# Designing a minibinder against the Acidithiobacillus PemK-like protein

Target, the PemK-like protein from Acidithiobacillus: MNIERMDPGDVVYGPFPAKVIKDATKMNHYCLVLSVDRDSGLFLAAIGTSNHIDSSPLPTELLVSRQEDIRKAKLKKPTRFDVSEMAWLSADVFVECGNIRFSQKLIYGFFKSCKAAGLLKEEEYD

Starting minibinder: MSALEKVKKYGLTRVPRLLRLLEEGEITEEELNKFARIMIDGNPKLMEDYMKVVKRLGLDEEDAEDFMTLVFNYAVEAMMASYLRSRGRRR

The two are predicted to dock like this:
Amino acid sequence: MNIERMDPGDVVYGPFPAKVIKDATKMNHYCLVLSVDRDSGLFLAAIGTSNHIDSSPLPTELLVSRQEDIRKAKLKKPTRFDVSEMAWLSADVFVECGNIRFSQKLIYGFFKSCKAAGLLKEEEYD
Amino acid sequence: MSALEKVKKYGLTRVPRLLRLLEEGEITEEELNKFARIMIDGNPKLMEDYMKVVKRLGLDEEDAEDFMTLVFNYAVEAMMASYLRSRGRRR
Repeated sequence: MNIERMDPGDVVYGPFPAKVIKDATKMNHYCLVLSVDRDSGLFLAAIGTSNHIDSSPLPTELLVSRQEDIRKAKLKKPTRFDVSEMAWLSADVFVECGNIRFSQKLIYGFFKSCKAAGLLKEEEYD
Repeated sequence: MSALEKVKKYGLTRVPRLLRLLEEGEITEEELNKFARIMIDGNPKLMEDYMKVVKRLGLDEEDAEDFMTLVFNYAVEAMMASYLRSRGRRR
């Protein structure tokens, strides 16, 4: 997809490096877009998995498991996004799906998981 | 940097109506900063305040979704450290 059309909170589908070595037919994953660097043409992807979906999410994970949320995010199944497992990737080989910006709960979960992963500045509390 | 300059930097130029509203001051930098803060803090008033702006500006569904996207981009770029963009820069 075109990097200029990509936004944080997007859900995209494509290859994630951590999985490429293990299984070429299953190298593609749903990923959550955390940030977009338009100067470099790269985006920061958090890996999505449907494994262990019954387990409670870790503080660095955003779980999309309600059926309405899955449908609106244009996921095919319940997905957990691990914000601590990320890579800068090229948008060229990714397909646009949906986003999580429709739900205040998912929006908050996005920033909460980023905070737990150390990606959010603590604010200007000085 | 002005809100207009930040919006252009974040790559949200595909929504000319929103850019015009920023240029005319119908959406202010203070308002964007407020939305970014309540978004990050998980304030339940986010959707209420968002809908007030949508009604005030007369945004249709598509423009309203683009406004949410604008605020989200603004929150990420203005409030989150670009930590990971700089982290792997040397290798």

Every structure described here, and every gain, loss or tie, was estimated by computation rather than measured.

## Binder helices 3 and 5 around target F111 and P8

I40R left computed binding unchanged. In binder helix 3, I40 had rested against the target's F111. Arginine kept that contact and also reached target L120, while the binder shifted and its M80 lost target L119. Arginine's long aliphatic stem may have stood in for isoleucine. The starting design remained the current lead, on which each variant was built until another outranked it.

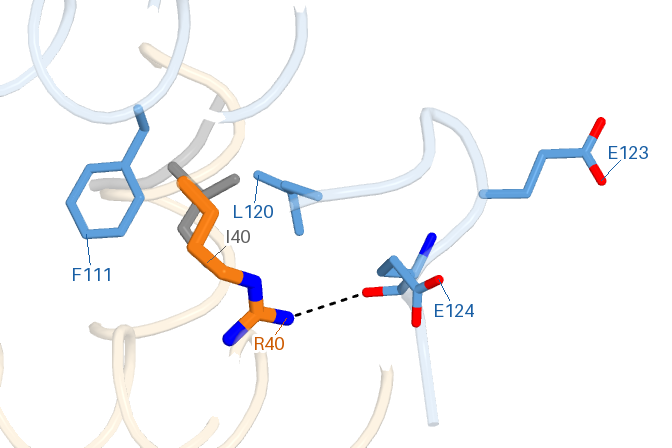
I40R beside target F111, L120, E123 and E124, with the old side chain in gray, the new one in orange and target residues in blue. Only one of the repeated predictions is pictured each time, with dashes for its possible hydrogen bonds; the text goes by what most predictions agree on, which may be fewer bonds.

With G11Q/F72E, predicted affinity fell sharply. F72, in binder helix 5, had filled a largely hydrophobic pocket formed by target P8, G9, I100, R101, I107, F110 and F111. Glutamate kept only P8 and R101, forming a salt bridge with the latter, while the binder's loop residue Q11 met target R38. The salt bridge probably could not repay the loss of a buried ring, although the swaps were not separated.

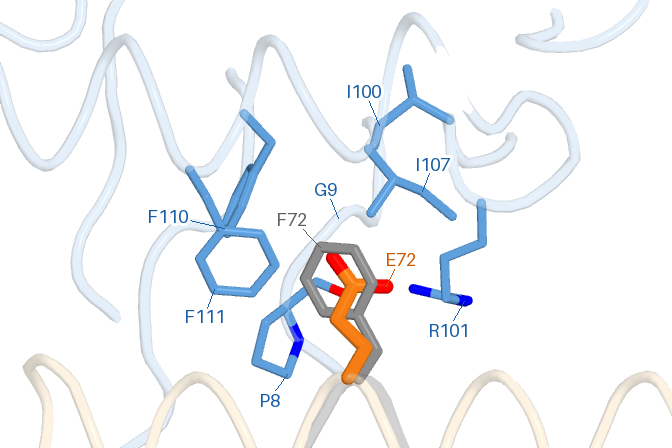
F72E among target P8, G9, I100, R101, I107, F110 and F111.

N73A/A81P ranked level with the current lead. In binder helix 5, alanine gave up N73's hydrogen bond to target D7 but stayed against P8. Proline at 81 touched target K121, where alanine had made no stable contact. The hydrogen bond appeared dispensable, unless the new contact offset its loss.

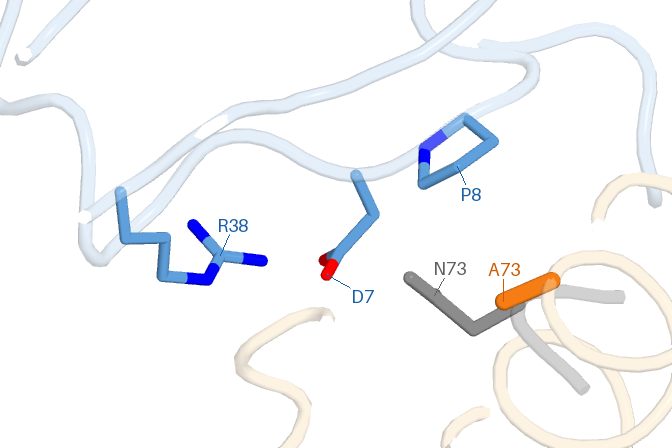
N73A near target D7, P8 and R38.

F72Q on its own ranked far lower. The binder could no longer be placed reliably on the target, so there were no new contacts to interpret. Glutamine is uncharged, which suggested that removing the large nonpolar ring from the pocket was damaging even without introducing a charge.

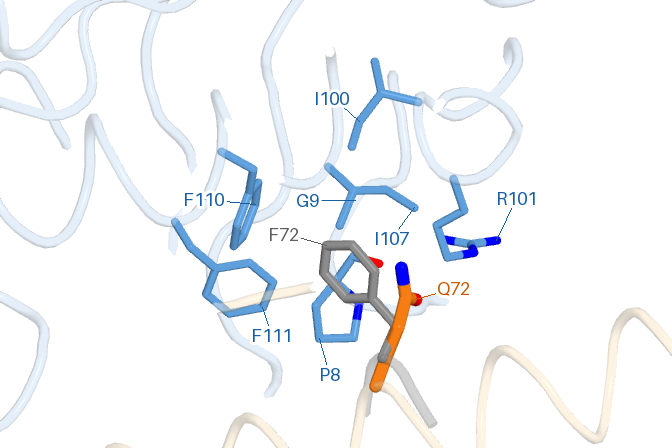
F72Q laid onto the earlier design's pose, with target P8, G9, I100, R101, I107, F110 and F111.

N43R/M79E was neutral in silico. The binder's loop residue N43 had only grazed target Q104, and R43 made a backbone hydrogen bond to it. In helix 5, M79 had lain at the fringe of target L120 and K121, and E79 formed a backbone-to-backbone hydrogen bond with K121. Neither bond called for the new charged groups, and together they brought no predicted benefit.

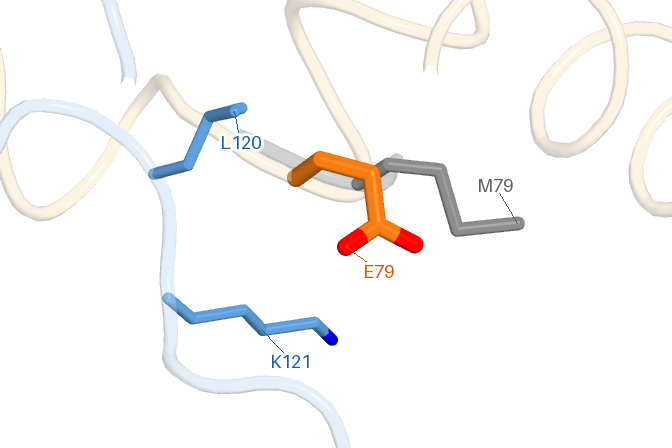
M79E beside target L120 and K121.

F72R/R85V underperformed badly in silico and gave no trustworthy model of the complex. Binder R85, further along helix 5, had held no stable target contact, making F72R the likelier cause. Arginine would bring a positive charge into a greasy pocket already bordered by target R101.

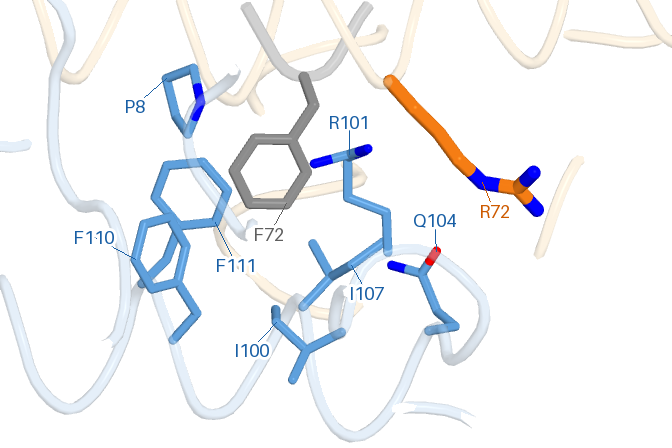
F72R with target P8, I100, R101, Q104, I107, F110 and F111.

## Along binder helix 5 and the end of helix 3

Computed binding held steady with V76M/R85G. Binder V76 had sat against target P8, F110 and F111, and the longer methionine kept these and added L34. Position 85 stayed clear of the target. As the pose moved, binder M79 reached target C114 and L119 while F72 lost I100. The site seemed to have room for a larger hydrophobic residue without rewarding it.

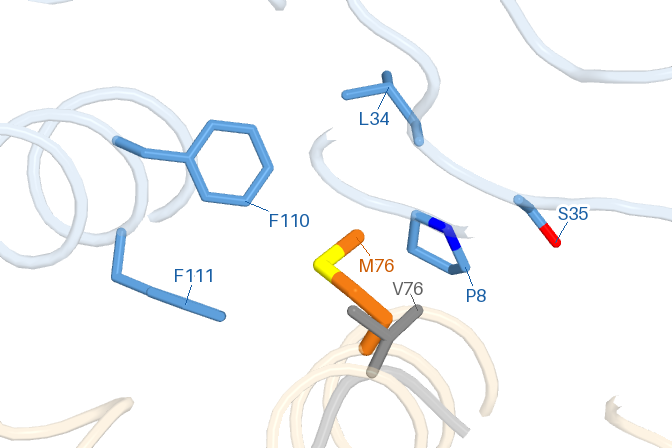
V76M with target P8, L34, S35, F110 and F111.

D41Y/A75E was expected to hurt. In binder helix 3, D41 had just skimmed target Y108, and tyrosine leaned on Y125 instead. In helix 5, glutamate took over A75's place against target F111, and in the shifted pose binder F72 lost I100. A carboxylate pressed against a phenyl ring is costly to strip of water, which made A75E a plausible but unisolated cause.

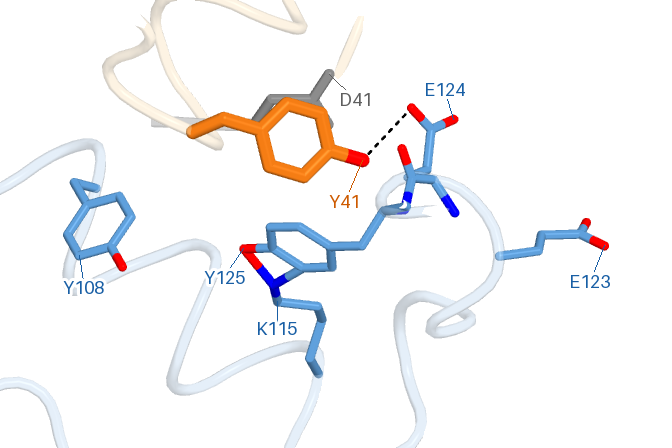
D41Y near target Y108, K115, E123, E124 and Y125.

M80R/Y83F neither raised nor lowered predicted affinity appreciably. Binder M80 had nestled among target F111, C114, L119 and L120, whereas arginine only brushed S35 and V36. F83 kept tyrosine's contact with target L119. The binder moved and its R85 gained a salt bridge to target E124, which may have compensated for the lost hydrophobic contacts.

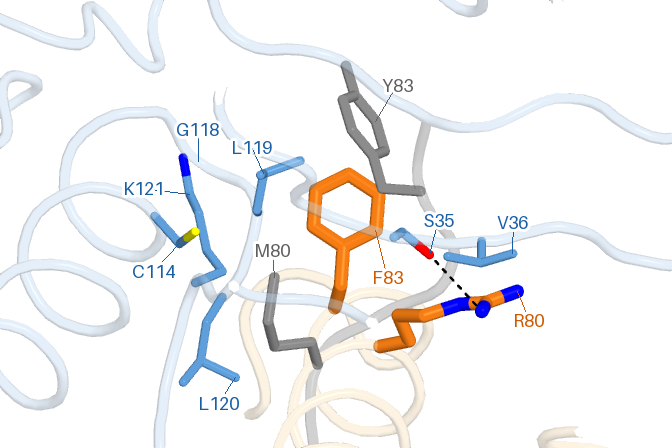
M80R and Y83F with target S35, V36, C114, G118, L119, L120 and K121.

V76I ranked about the same as the current lead. Isoleucine covered the same target residues as valine, P8, F110 and F111. The pose adjusted, parting binder F72 from target I100 and breaking the hydrogen bond from binder N73 to target D7. As with methionine, extra nonpolar bulk was tolerated without a predicted gain.

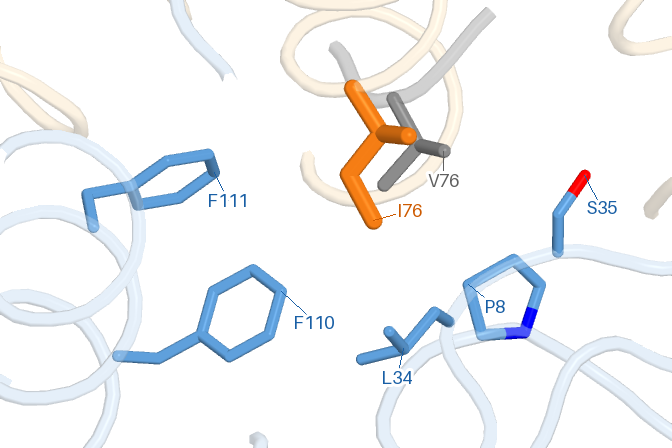
V76I with target P8, L34, S35, F110 and F111.

Computed binding went down with T69N/L84V. Binder T69 had lain against target D7 and R101 and hydrogen-bonded to R101, and asparagine kept only the hydrogen bond. At the far end of the same helix, L84 had reached target L44, W88 and L119, all of which the shorter valine lost. Either loss of close fit could have explained the drop.

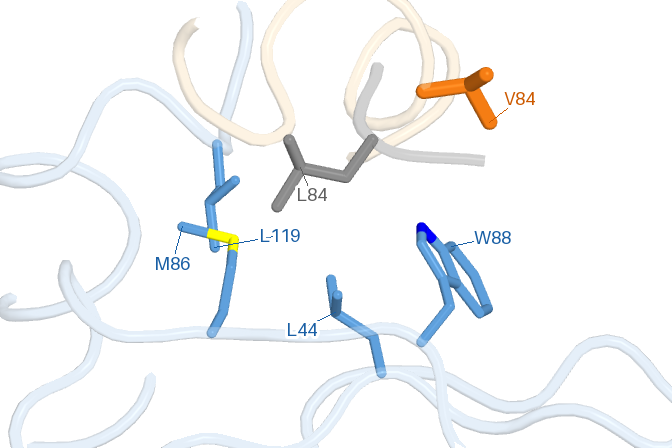
L84V near target L44, M86, W88 and L119.

F72N/R85K ranked far lower. Of the whole target pocket, the small, polar asparagine touched only I107, and binder M80 also lost target L119. Lysine at 85, like arginine, made no lasting contact. The result again pointed to the vacated pocket, in line with F72Q alone.

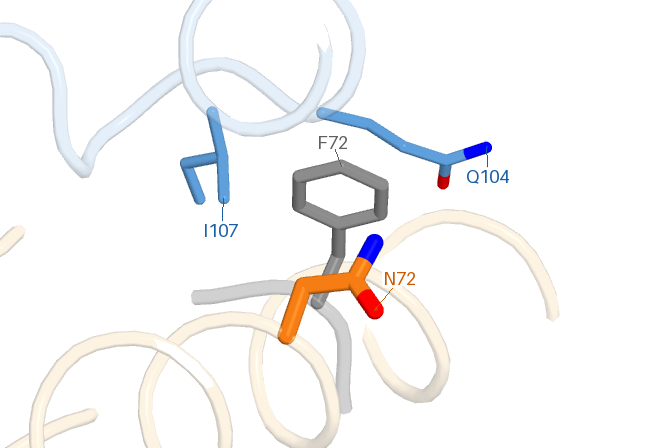
F72N with target Q104 and I107, the old binder laid onto the new pose.

## The binder loop by target Q104, and nearby helix positions

G42R/M68G underperformed in silico. The binder's loop glycine had been in marginal contact with target Q104 and Y108, and arginine settled against Y108. Glycine at 68 removed a light touch on target R101 and I107. In the altered pose, binder M39 and A75 both lost target F111, and F72 lost I100. Bulk in the loop may have displaced the binder, or glycine may have loosened helix 5.

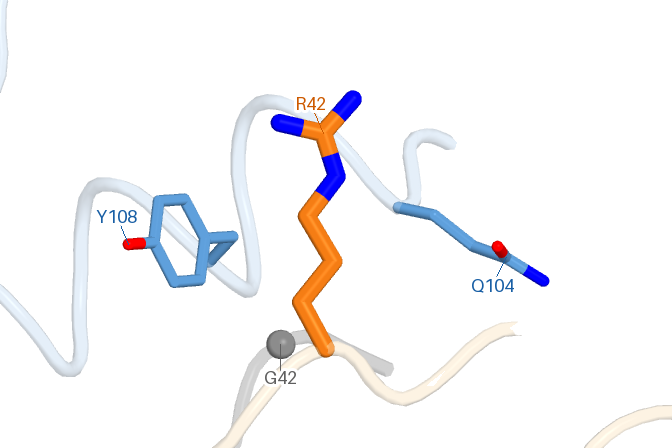
G42R beside target Q104 and Y108.

Predicted affinity fell with T69A/M80L. Alanine at binder position 69 still touched target R101 but lost both the hydrogen bond to it and the contact with D7. Leucine at 80 kept methionine's hydrophobic partners and added target F110, while binder F72 lost I100. With the contacts at 80 preserved, losing threonine's hydroxyl and branched shape seemed the likelier cause.

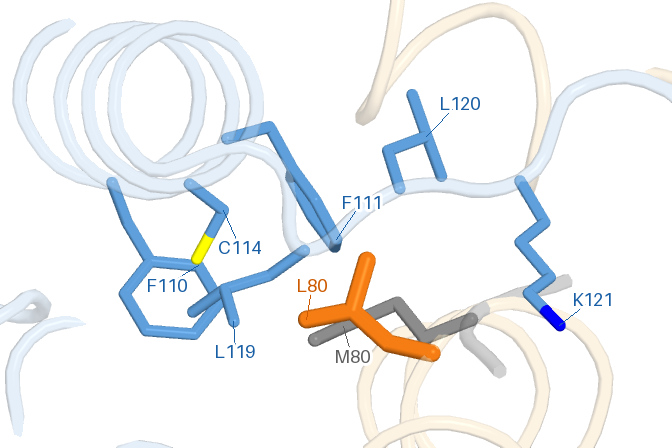
M80L with target F110, F111, C114, L119, L120 and K121.

N43D ranked higher and became the current lead. Where asparagine had scarcely met target Q104, this binder loop position now made a backbone hydrogen bond to it. The pose shifted, bringing binder V76 to target S35 and binder M79 to C114 and L119. The same kind of bond had appeared in the neutral N43R/M79E variant, so it was probably not the whole explanation. Aspartate often caps the start of a helix and may have steadied the turn into helix 4.

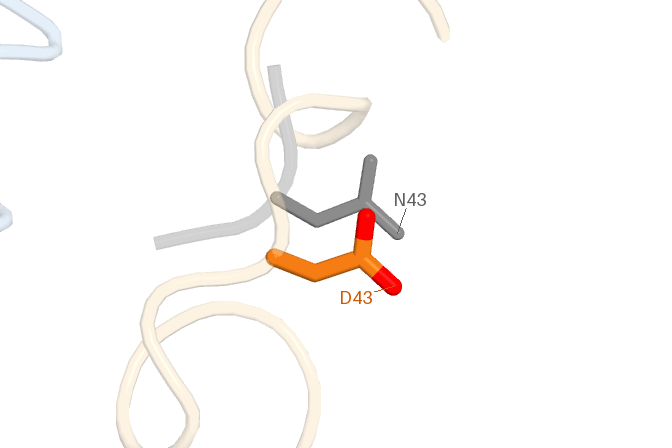
N43D, with no target residue close enough to be drawn.

E31I/V71L, added to N43D, was expected to help and was carried forward. Neither binder position, in helices 3 and 5 respectively, had a stable target contact before or after. The binder resettled, with M79 gaining a backbone-to-backbone hydrogen bond to target K121 and M80 meeting C114, while contacts from V76 and M80 to target S35 and from M79 to L119 disappeared. Larger hydrophobic residues may have changed how the binder's own helices fit together, but the contacts did not establish a cause.

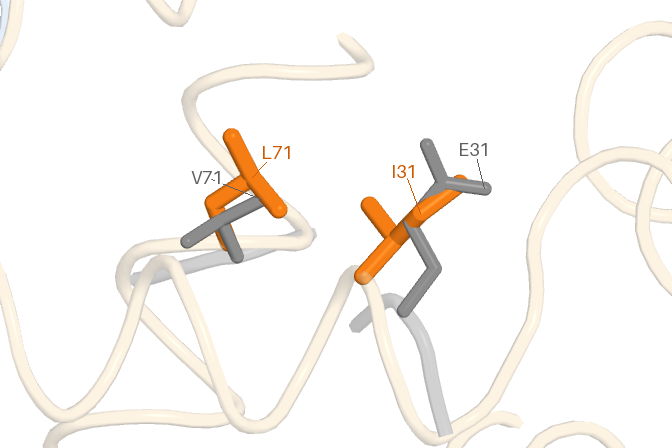
E31I and V71L, with no target residue near enough to be shown.

## The charged rim near target E123, D7 and R101

Computed binding went up with I40E/E65R, which became the current lead. Binder I40 had touched target F111 and made a backbone hydrogen bond to K115. Glutamate lost both and sat near the like-charged target E123, while R65 in helix 5, like the glutamate before it, stayed off the target. Elsewhere, binder R14 gained contact with target E4, and binder G88 lost a backbone hydrogen bond to target W88. These contacts did not explain the gain, and neither swap could be credited alone.

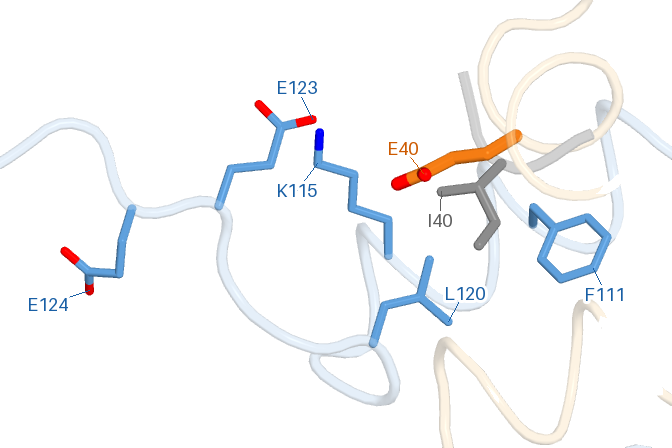
I40E near target F111, K115, L120, E123 and E124.

G42Y/N73K sent predicted affinity steeply down. In the current lead, binder G42 made a backbone hydrogen bond to target Q104, which tyrosine traded for contact with Y108. K73 replaced asparagine's hydrogen bond to target D7 with a salt bridge, but left P8 and came close to the positive R101. The pose moved and binder R14 lost its hold on target E4. Charge repulsion, a crowded loop or both may have been responsible.

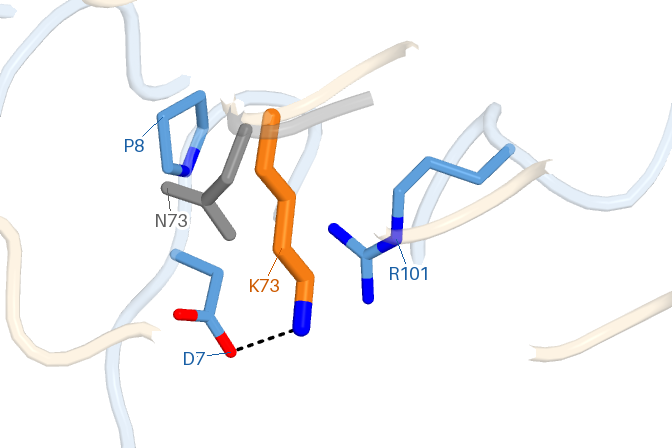
N73K with target D7, P8 and R101.

T69W ranked far lower, and no dependable bound arrangement emerged. Binder T69 had fitted against target D7 and R101 while hydrogen-bonding to R101. Tryptophan was probably too large for that space and could not reproduce the hydroxyl's bond. Together with the variants carrying asparagine or alanine here, this suggested a site sensitive to both size and shape.

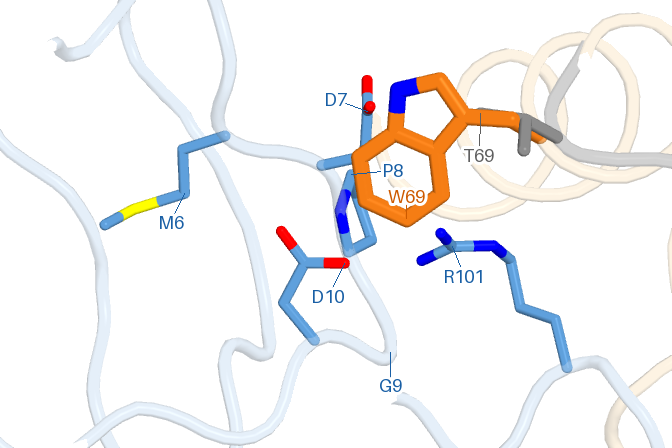
T69W laid onto the earlier design's pose, with target M6, D7, P8, G9, D10 and R101.

## What the target favors in a binder

The best design carried E31I/I40E/N43D/E65R/V71L. It ranked far higher than the start in silico, and its interface was modelled with confidence.

Its sequence: MSALEKVKKYGLTRVPRLLRLLEEGEITEEILNKFARIMEDGDPKLMEDYMKVVKRLGLDEEDARDFMTLLFNYAVEAMMASYLRSRGRRR

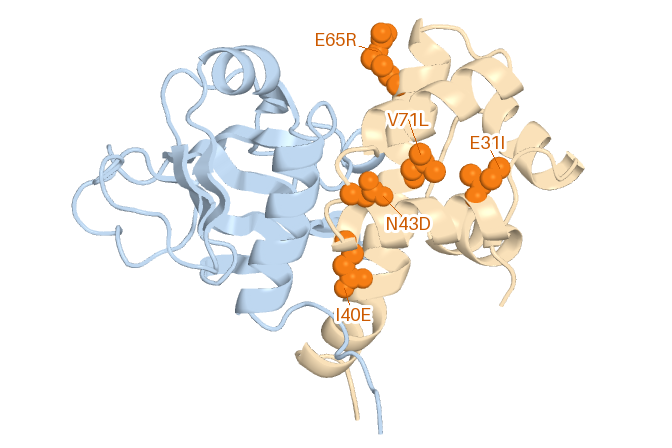
The whole final complex, with the target in pale blue, the binder in pale orange and the side chains that differ from the start as orange spheres.

The predictions favor, above all, phenylalanine at binder position 72, in the pocket lined by target P8, G9, I100, R101, I107, F110 and F111. Every polar or charged replacement ranked far lower, and other hydrophobic residues were not tried. Beside it, they favor threonine at 69, compact and able to hydrogen-bond to target R101.

Around that center, the models favor a nonpolar surface: binder M39 and L46 against target I107, a small A75 against F111, and valine, isoleucine or methionine at 76 against P8, F110 and F111. Leucine at binder position 84, reaching target L44, is worth keeping, although it was only changed in a pair. Binder M80, against target L119 and L120, appeared more forgiving.

At the edges, the best design had a salt bridge from binder R14 to target D7, a hydrogen bond from binder N73 to D7, and backbone hydrogen bonds from binder G42 to target Q104 and from binder A78 and M79 to target K121. The predictions favor aspartate at binder position 43, the only swap that helped in isolation, along with the pairs E31I/V71L and I40E/E65R, whose benefits may be indirect.

The clearest things to avoid are polar residues at 72 and tryptophan at 69. Paired swaps also cast doubt on large side chains at 42, lysine at 73 and glutamate at 75. New salt bridges to target D7 or R101 did not rescue the variants that made them, so the predictions favor preserving the hydrophobic fit and adjusting the binder around it.